Biochemist: The target is the transcriptional repressor NrdR from Bacillota.

Target sequence: MKCIYCDFPESKVVDSRPVDEGTSIRRRRECLKCGKRFTTYEKVESLPVFVIKKDGKREVFDIEKIKKGIVKACEKREVSFQDIEDLINEIERSVYNAPSQEITSHEVGEIVMEGLRKLDEVAYVRFASVYRQFKDINTFKEELNKLLTEK

Starting minibinder: RRSRRSRRRRRLFRILLALLPSIADDFGGDGAELVRVLKESGGRPSDRSISVLNRIIRIFENSDSPDGRLLRGIAAQMKELFEEQ

Folding the sequences together gives this model.
């Protein structure tokens, strides 16, 4: 790897350790010319997944948008930070396993709702009420009844 | 099949009680009393519990917030379950 100080094209690894729960490798490198040390991070390359919106527009999948929605739905709930993080990681894996690197916004929403159902019933209903955009009282009653009669 | 309506009513009741504190400011001074009456009812029909559900529906009749719309809808659904017994 190229030295960040003198641009010499070769450096050696002098230390490696896993970080970020084993998803990255932190490496200390030493330039073979100037001897200065610097740090690099090795991560698995991930291809972007595109979310196909209802209007046909394409948007790059952004897990932070999903995380904000989940945190909002869990507001004032007795749900641990670890359980939320585990759910977010599960959702991310499901989305990145999508064939052809594409997924509909509907499919993403269903993945999130299924995970929330297992985590907290109130958070599930709060998220669903926003996600399904209940427009009138009769539509709301029908959708709420479906949500509450499911496993 | 006997307990399906009862399970649905209890789930609605739990969700209703969990949401009320998050929007207690919209109740004014009566919020604590409404929560108390609902808790004592156990989600069962009574003149007092129906009165509380009706008040929730009225307070949030024109609400634009997701929690307000959800709370109104839950209260309406519980009232319907009470009337179908």
């Amino acid at each position: 790897m190229k030295c960040i100080y003198c641009d010499f094209p070769e450096s050696k690894v002098v230390d490696s350790r896993p970080v970020d729960e084993g998803t990255s490798i932190r490496r200390r490198r030493e330039c073979l010319k100037c001897g200065k040390r610097f740090t690099t991070y090795e991560k698995v390359e991930s291809l972007p997944v595109f979310v196909i919106k209802k209007d046909g527009k394409r948007e790059v999948f952004d897990i932070e948008k999903i995380k904000k929605g989940i945190v909002k739905a869990c507001e004032k709930r007795e749900v641990s930070f670890q359980d939320i993080e585990d759910l977010i990681n599960e959702i991310e894996r499901s989305v990145y396993n999508a064939p052809s690197q594409e997924i509909t916004s509907h499919e993403v929403g269903e993945i999130v709702m299924e995970g929330l159902r297992k985590l907290d019933e109130v958070a599930y209903v709060r998220f669903a009420s926003v996600y399904r955009q209940f427009k009138d009282i009769n539509t709301f009653k029908e959708e709420l009844n479906k949500l509450l009669t499911e496993k | 099949r006997r307990s399906r309506r009862s399970r649905r009513r209890r789930r609605l009741f739990r969700i209703l009680l969990a949401l009320l504190p998050s929007i207690a400011d919209d109740f004014g001074g009566d919020g604590a009393e409404l929560v108390r009456v609902l808790k004592e009812s156990g989600g069962r029909p009574s003149d007092r519990s129906i009165s509380v559900l009706n008040r929730i529906i009225r307070i949030f009749e024109n609400s634009d917030s997701p929690d307000g719309r959800l709370l109104r809808g839950i209260a309406a659904q519980m009232k319907e379950l009470f009337e179908e017994q």

The structures and binding effects come from prediction, so they are plausible estimates rather than measurements.

The first trial puts L70Y+A76F into the binder. What happens?

Structural biologist: It ranks far lower than the parent, here the starting design. In the parent's helix 4, L70 rests against target V125, R126 and F140, while A76 grazes target I137 and K141. With both enlarged to aromatics, the binder has no reliable placement. Crowding is plausible, but this pair cannot show where.

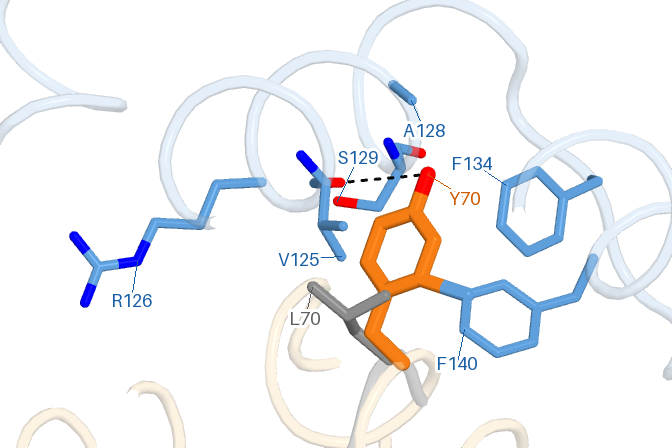
Binder mutation L70Y near target V125, R126 and F140, with the old side chain gray, the new one orange and target residues blue. These views use one predicted model apiece and draw its polar contacts as dashes; the text counts only contacts that most of the models share.

Biochemist: What about R8K+R11P, in helix 1?

Structural biologist: Predicted binding is about unchanged, so the parent stays. Binder position 8 loses its contact with target L148. P11 still touches L148 but gives up arginine's hydrogen bond to that backbone and its salt bridge to target E121. New contacts, from binder I74 to target F140 and binder Q77 to target K141, may compensate.

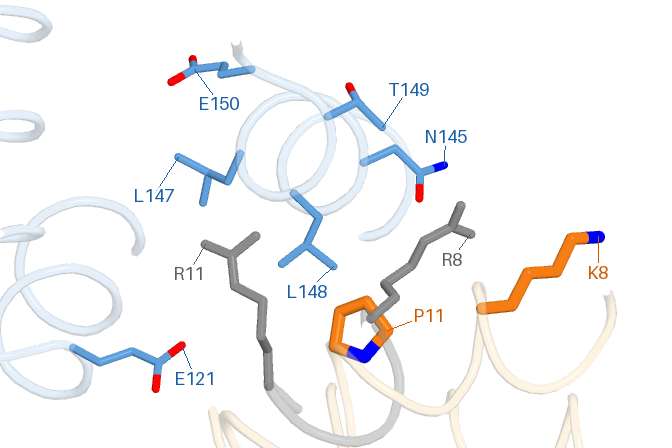
R8K+R11P beside target E121 and L148.

Biochemist: How does R14T+I74A fare?

Structural biologist: It is inferior by the score, and its pose is uncertain. Threonine cannot keep binder R14's salt bridge to target E121, and alanine shortens a side chain that lightly touched target F140 and L144. Either loss could matter.

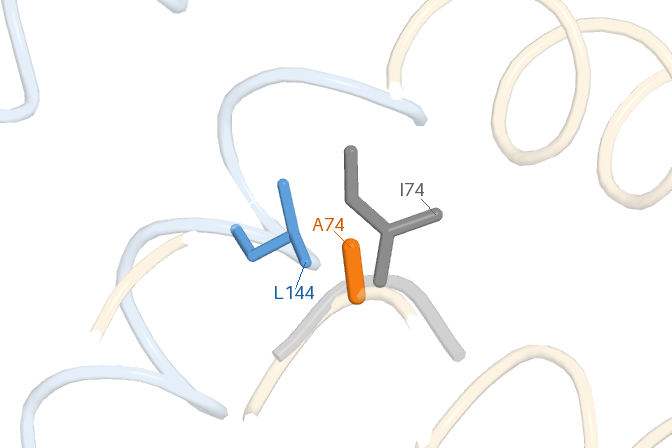
I74A near target L144.

Biochemist: And L70Y alone?

Structural biologist: Predicted binding is much weaker, again without a dependable pose, so this mutation suffices to do the damage. The space among target V125, R126 and F140 seems to suit leucine better than a longer, rigid ring with a polar tip.

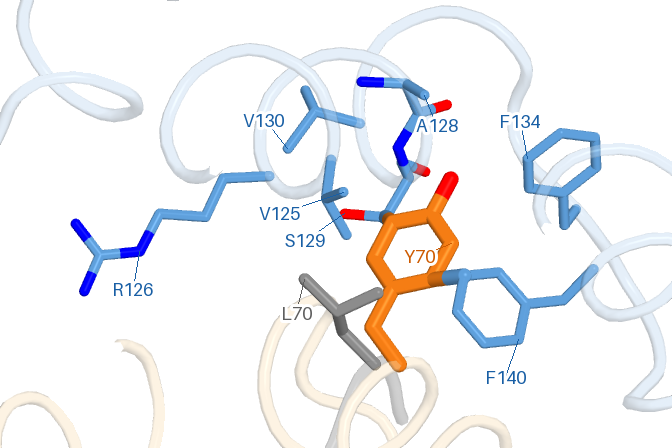
L70Y among target V125, R126, S129 and F140.

Biochemist: What does L19T+S22T do in helix 1?

Structural biologist: It is predicted to stabilize the complex greatly and becomes the parent. Binder L19 touched target V122 and R126; T19 keeps only V122, while position 22 switches from target K76 to R126. Binder I15 gains target L147, and binder L16 gains target F140 and L144. The binder's D67 loses its salt bridge to target R126, and its L70 leaves target V125. The compact threonines may let helix 1 settle better, though neither earns separate credit.

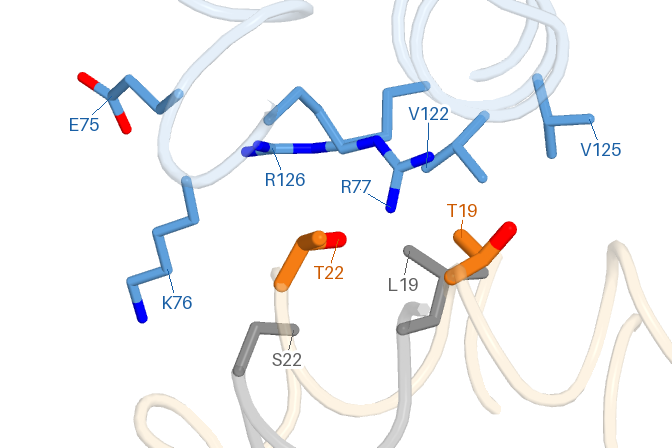
L19T+S22T near target K76, V122 and R126.

Biochemist: Then R8K by itself?

Structural biologist: It ranks about level and is not kept. Binder R8 lies against target L148, whereas the shorter lysine only brushes it, so that contact appears to contribute little.

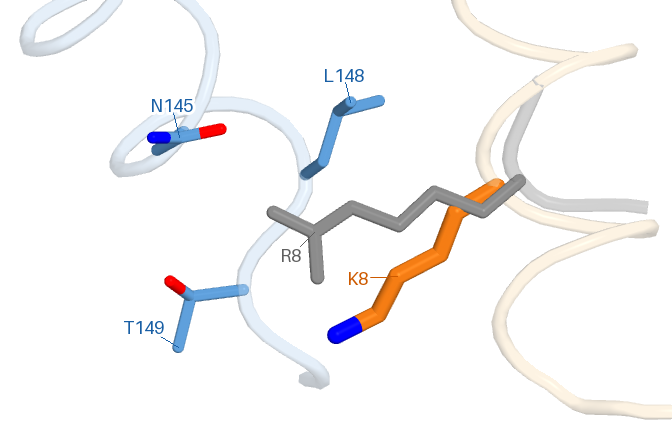
R8K beside target N145, L148 and T149.

Biochemist: What comes of T19A+R69F?

Structural biologist: The design is predicted to bind far more weakly, with no trustworthy pose. Alanine trims the side chain touching target V122, and phenylalanine replaces a charged helix 4 residue that skimmed target Q133 and F134. The two effects cannot be separated.

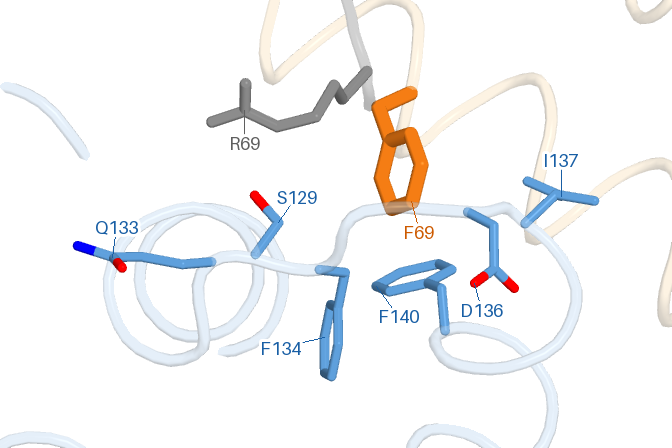
R69F near target Q133 and F134.

Biochemist: And I15L+T19A?

Structural biologist: That also ranks far lower, and its placement is unresolved. In the parent, I15 meets target E121 and L147, and T19 meets target V122. With T19A in two poor variants, alanine may be too small there, but it has a partner each time.

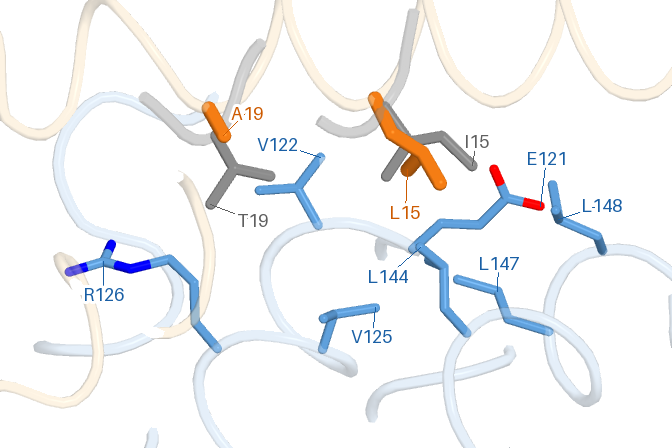
I15L+T19A near target E121, V122 and L147.

Biochemist: How about T19F+G73Y?

Structural biologist: They are predicted to destabilize the complex severely, leaving no convincing arrangement. Binder T19 sits against target V122, and binder G73 just reaches target F140. Two large rings may overfill those spaces.

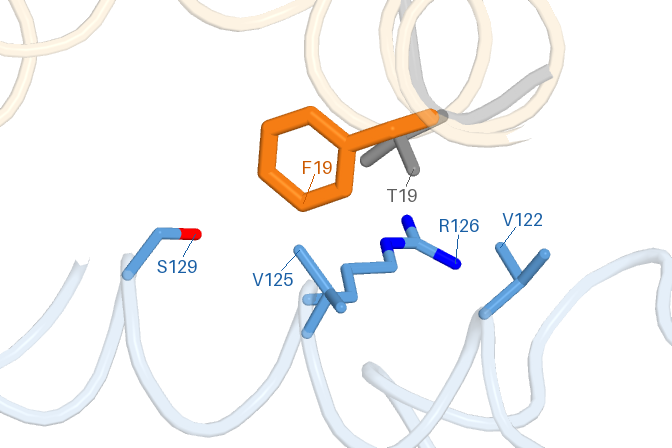
T19F beside target V122, V125 and R126.

Biochemist: What happens with R11I+G73Y?

Structural biologist: It is far inferior by the score, with no reliable pose. Isoleucine removes the charge that paired binder R11 with target E121 and alters the side chain against target L148. That salt bridge went harmlessly in an earlier parent, so tyrosine near target F140 is a suspect, though unproven.

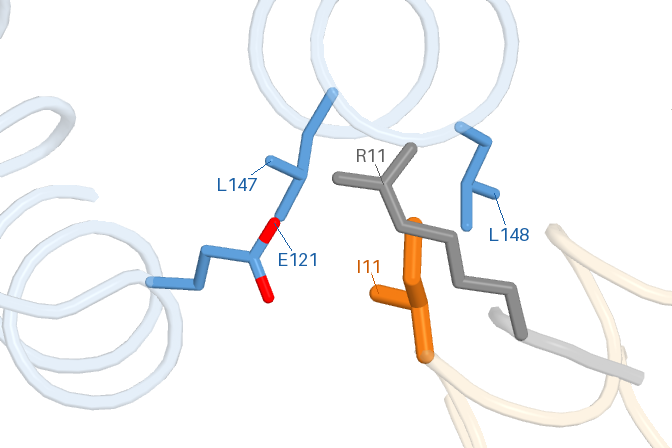
R11I near target E121, L147 and L148.

Biochemist: What does Q77V do in helix 4?

Structural biologist: The binder is predicted to bind more tightly, and this becomes the parent. Glutamine touched target L144; valine touches target I137, F140 and L144. Binder E80 also gains target I137, although binder L16 loses target F140. A compact nonpolar side chain probably suits this hydrophobic patch better than an amide.

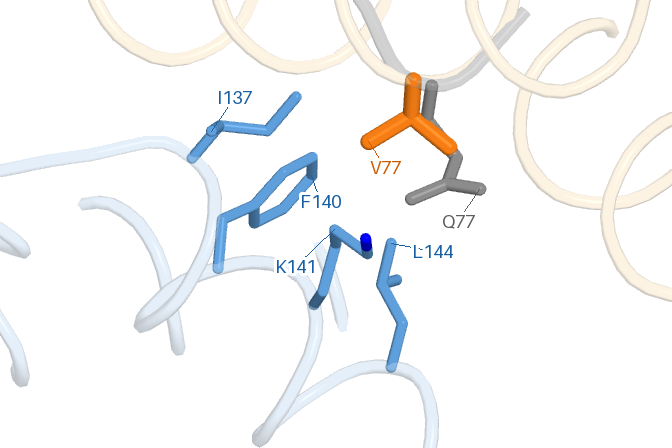
Q77V among target I137, F140, K141 and L144.

Biochemist: And R72Y+G73L?

Structural biologist: Predicted binding is stronger, so both are carried forward. Binder position 72 has no consistent contact before or after. L73 nestles against target F134 and F140, where glycine scarcely reached F140. Binder V77 gains target K141, while binder R8 loses a hydrogen bond to target N145. Leucine filling a gap beside two aromatics is the likelier explanation, although it is not isolated.

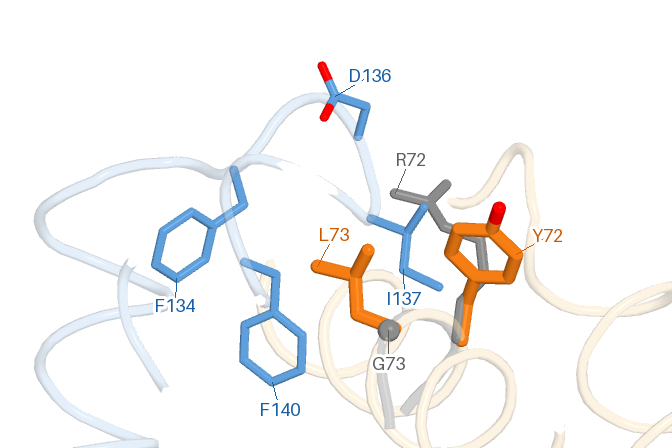
R72Y+G73L near target F134, I137 and F140.

Biochemist: How does R8F+E61R compare?

Structural biologist: It ranks far lower. Where binder R8 touched target L148, phenylalanine also reaches L144, N145 and T149. Position 61, in helix 3, stays off the target. The binder gains contacts from I15 to target L148 and D67 to target R126, but its V77 and E80 lose target I137. These shifts do not readily explain so large a drop.

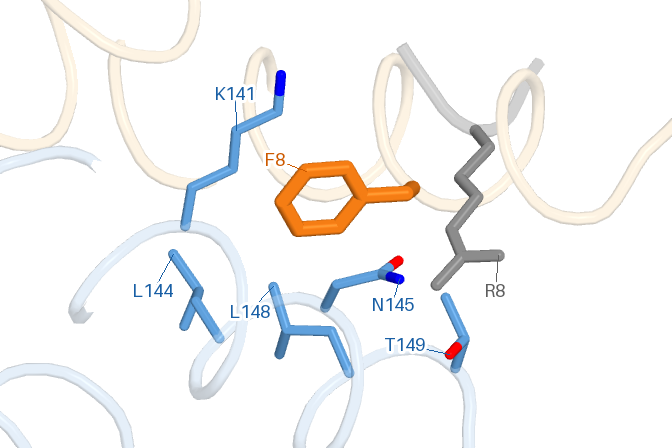
R8F near target L144, N145, L148 and T149.

Biochemist: What about A18M+T22A?

Structural biologist: Predicted binding is weaker. Methionine only skims target R77 and V122, as alanine did. Binder T22 rested on target R126, whereas A22 merely brushes it and its surroundings. That loosening may be the cost, despite new salt bridges from binder R11 to target E150 and binder D67 to target R126.

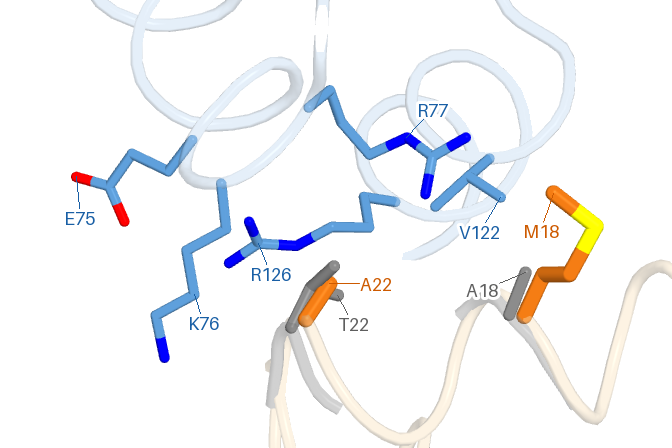
A18M+T22A near target K76, R77, V122 and R126.

Biochemist: And L16R+T19K?

Structural biologist: The pair is predicted to destabilize the complex sharply, and the pose is in doubt. The parent's L16 and T19 contact target L144 and V122, respectively. Long, positive side chains probably suit those nonpolar partners poorly, especially with target R126 nearby.

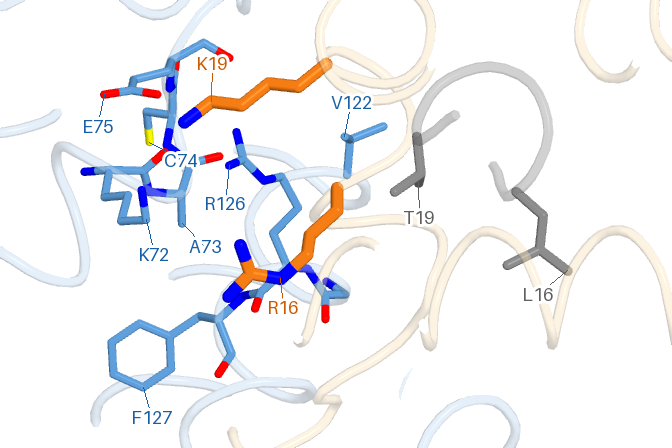
L16R+T19K laid onto the earlier design's pose, near target V122, V125 and R126.

Biochemist: What is the effect of I15L+V52L?

Structural biologist: It is about equal by the score, so the parent stands. Binder L15 keeps target E121 and trades L147 for V122, V125 and L148, while position 52 in helix 3 stays clear of the target. Binder L16 shifts from target L144 to F140, binder D67 pairs with target R126, and binder V77 and E80 lose target I137. Gains and losses may cancel.

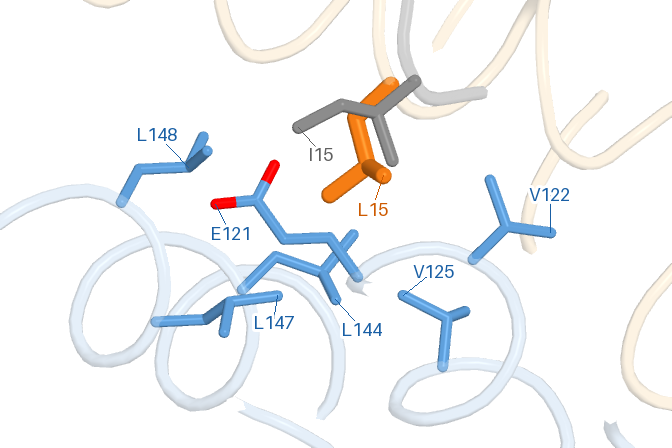
I15L among target E121, V122, V125, L147 and L148.

Biochemist: And I15L+E80Q?

Structural biologist: Predicted binding again hardly changes, and neither mutation is kept. Binder L15 makes the same trade. Q80 loses glutamate's salt bridge to target K141 and only grazes target I137, which binder V77 also leaves. New contacts, including binder L12 with target K141 and binder L16 with target F140, may offset that.

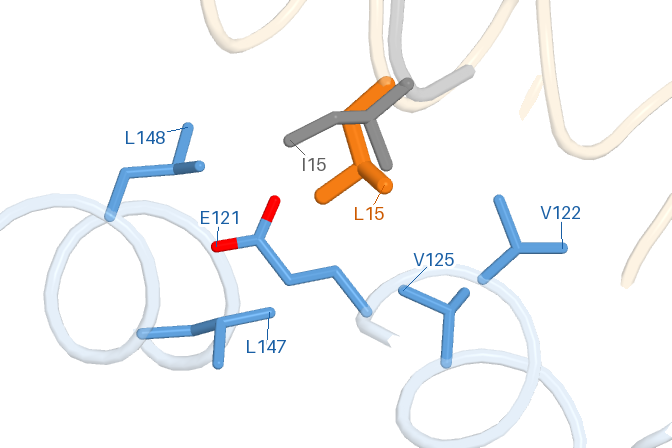
I15L beside target E121, V122, V125 and L148.

Biochemist: Which design is best overall?

Structural biologist: The one carrying L19T+S22T+R72Y+G73L+Q77V. It ranks far higher than the start, and its interface is confidently predicted.

Final sequence: RRSRRSRRRRRLFRILLATLPTIADDFGGDGAELVRVLKESGGRPSDRSISVLNRIIRIFENSDSPDGRLLYLIAAVMKELFEEQ

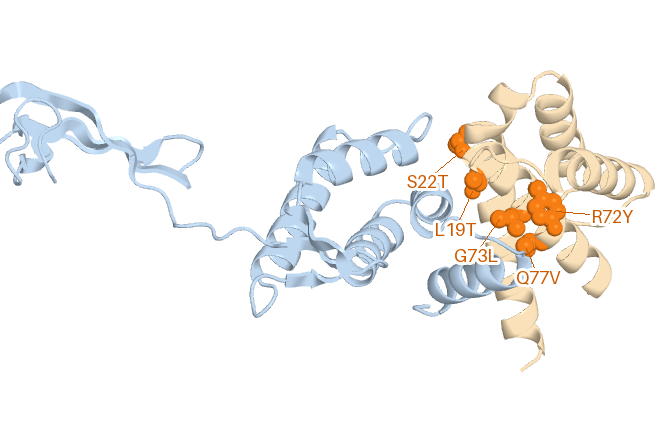
The whole final complex, with the target pale blue, the binder pale orange and side chains that differ from the start as orange spheres.

Biochemist: So what does this target want from a binder?

Structural biologist: The predictions favor nonpolar side chains of moderate size on two helices. On binder helix 4, that means L70 against target R126, S129 and F140, L73 against target F134 and F140, I74 against target F140, and V77 against target I137, F140 and K141. On helix 1, binder L12, I15 and L16 cover target L144, L147 and L148, with leucine also tolerated at 15. Threonines at binder 19 and 22 are favored as a pair, meeting target V122 and R126.

Salt bridges join binder R11, D25 and E80 to target E121, K76 and K141, respectively, but variants lacking the first or last rank level with their parents. The predictions most clearly disfavor tyrosine at binder 70. On evidence from paired mutations only, they also disfavor tyrosine at 73, positive charge at 16 and 19, alanine or phenylalanine at 19, and alanine at 22 or 74.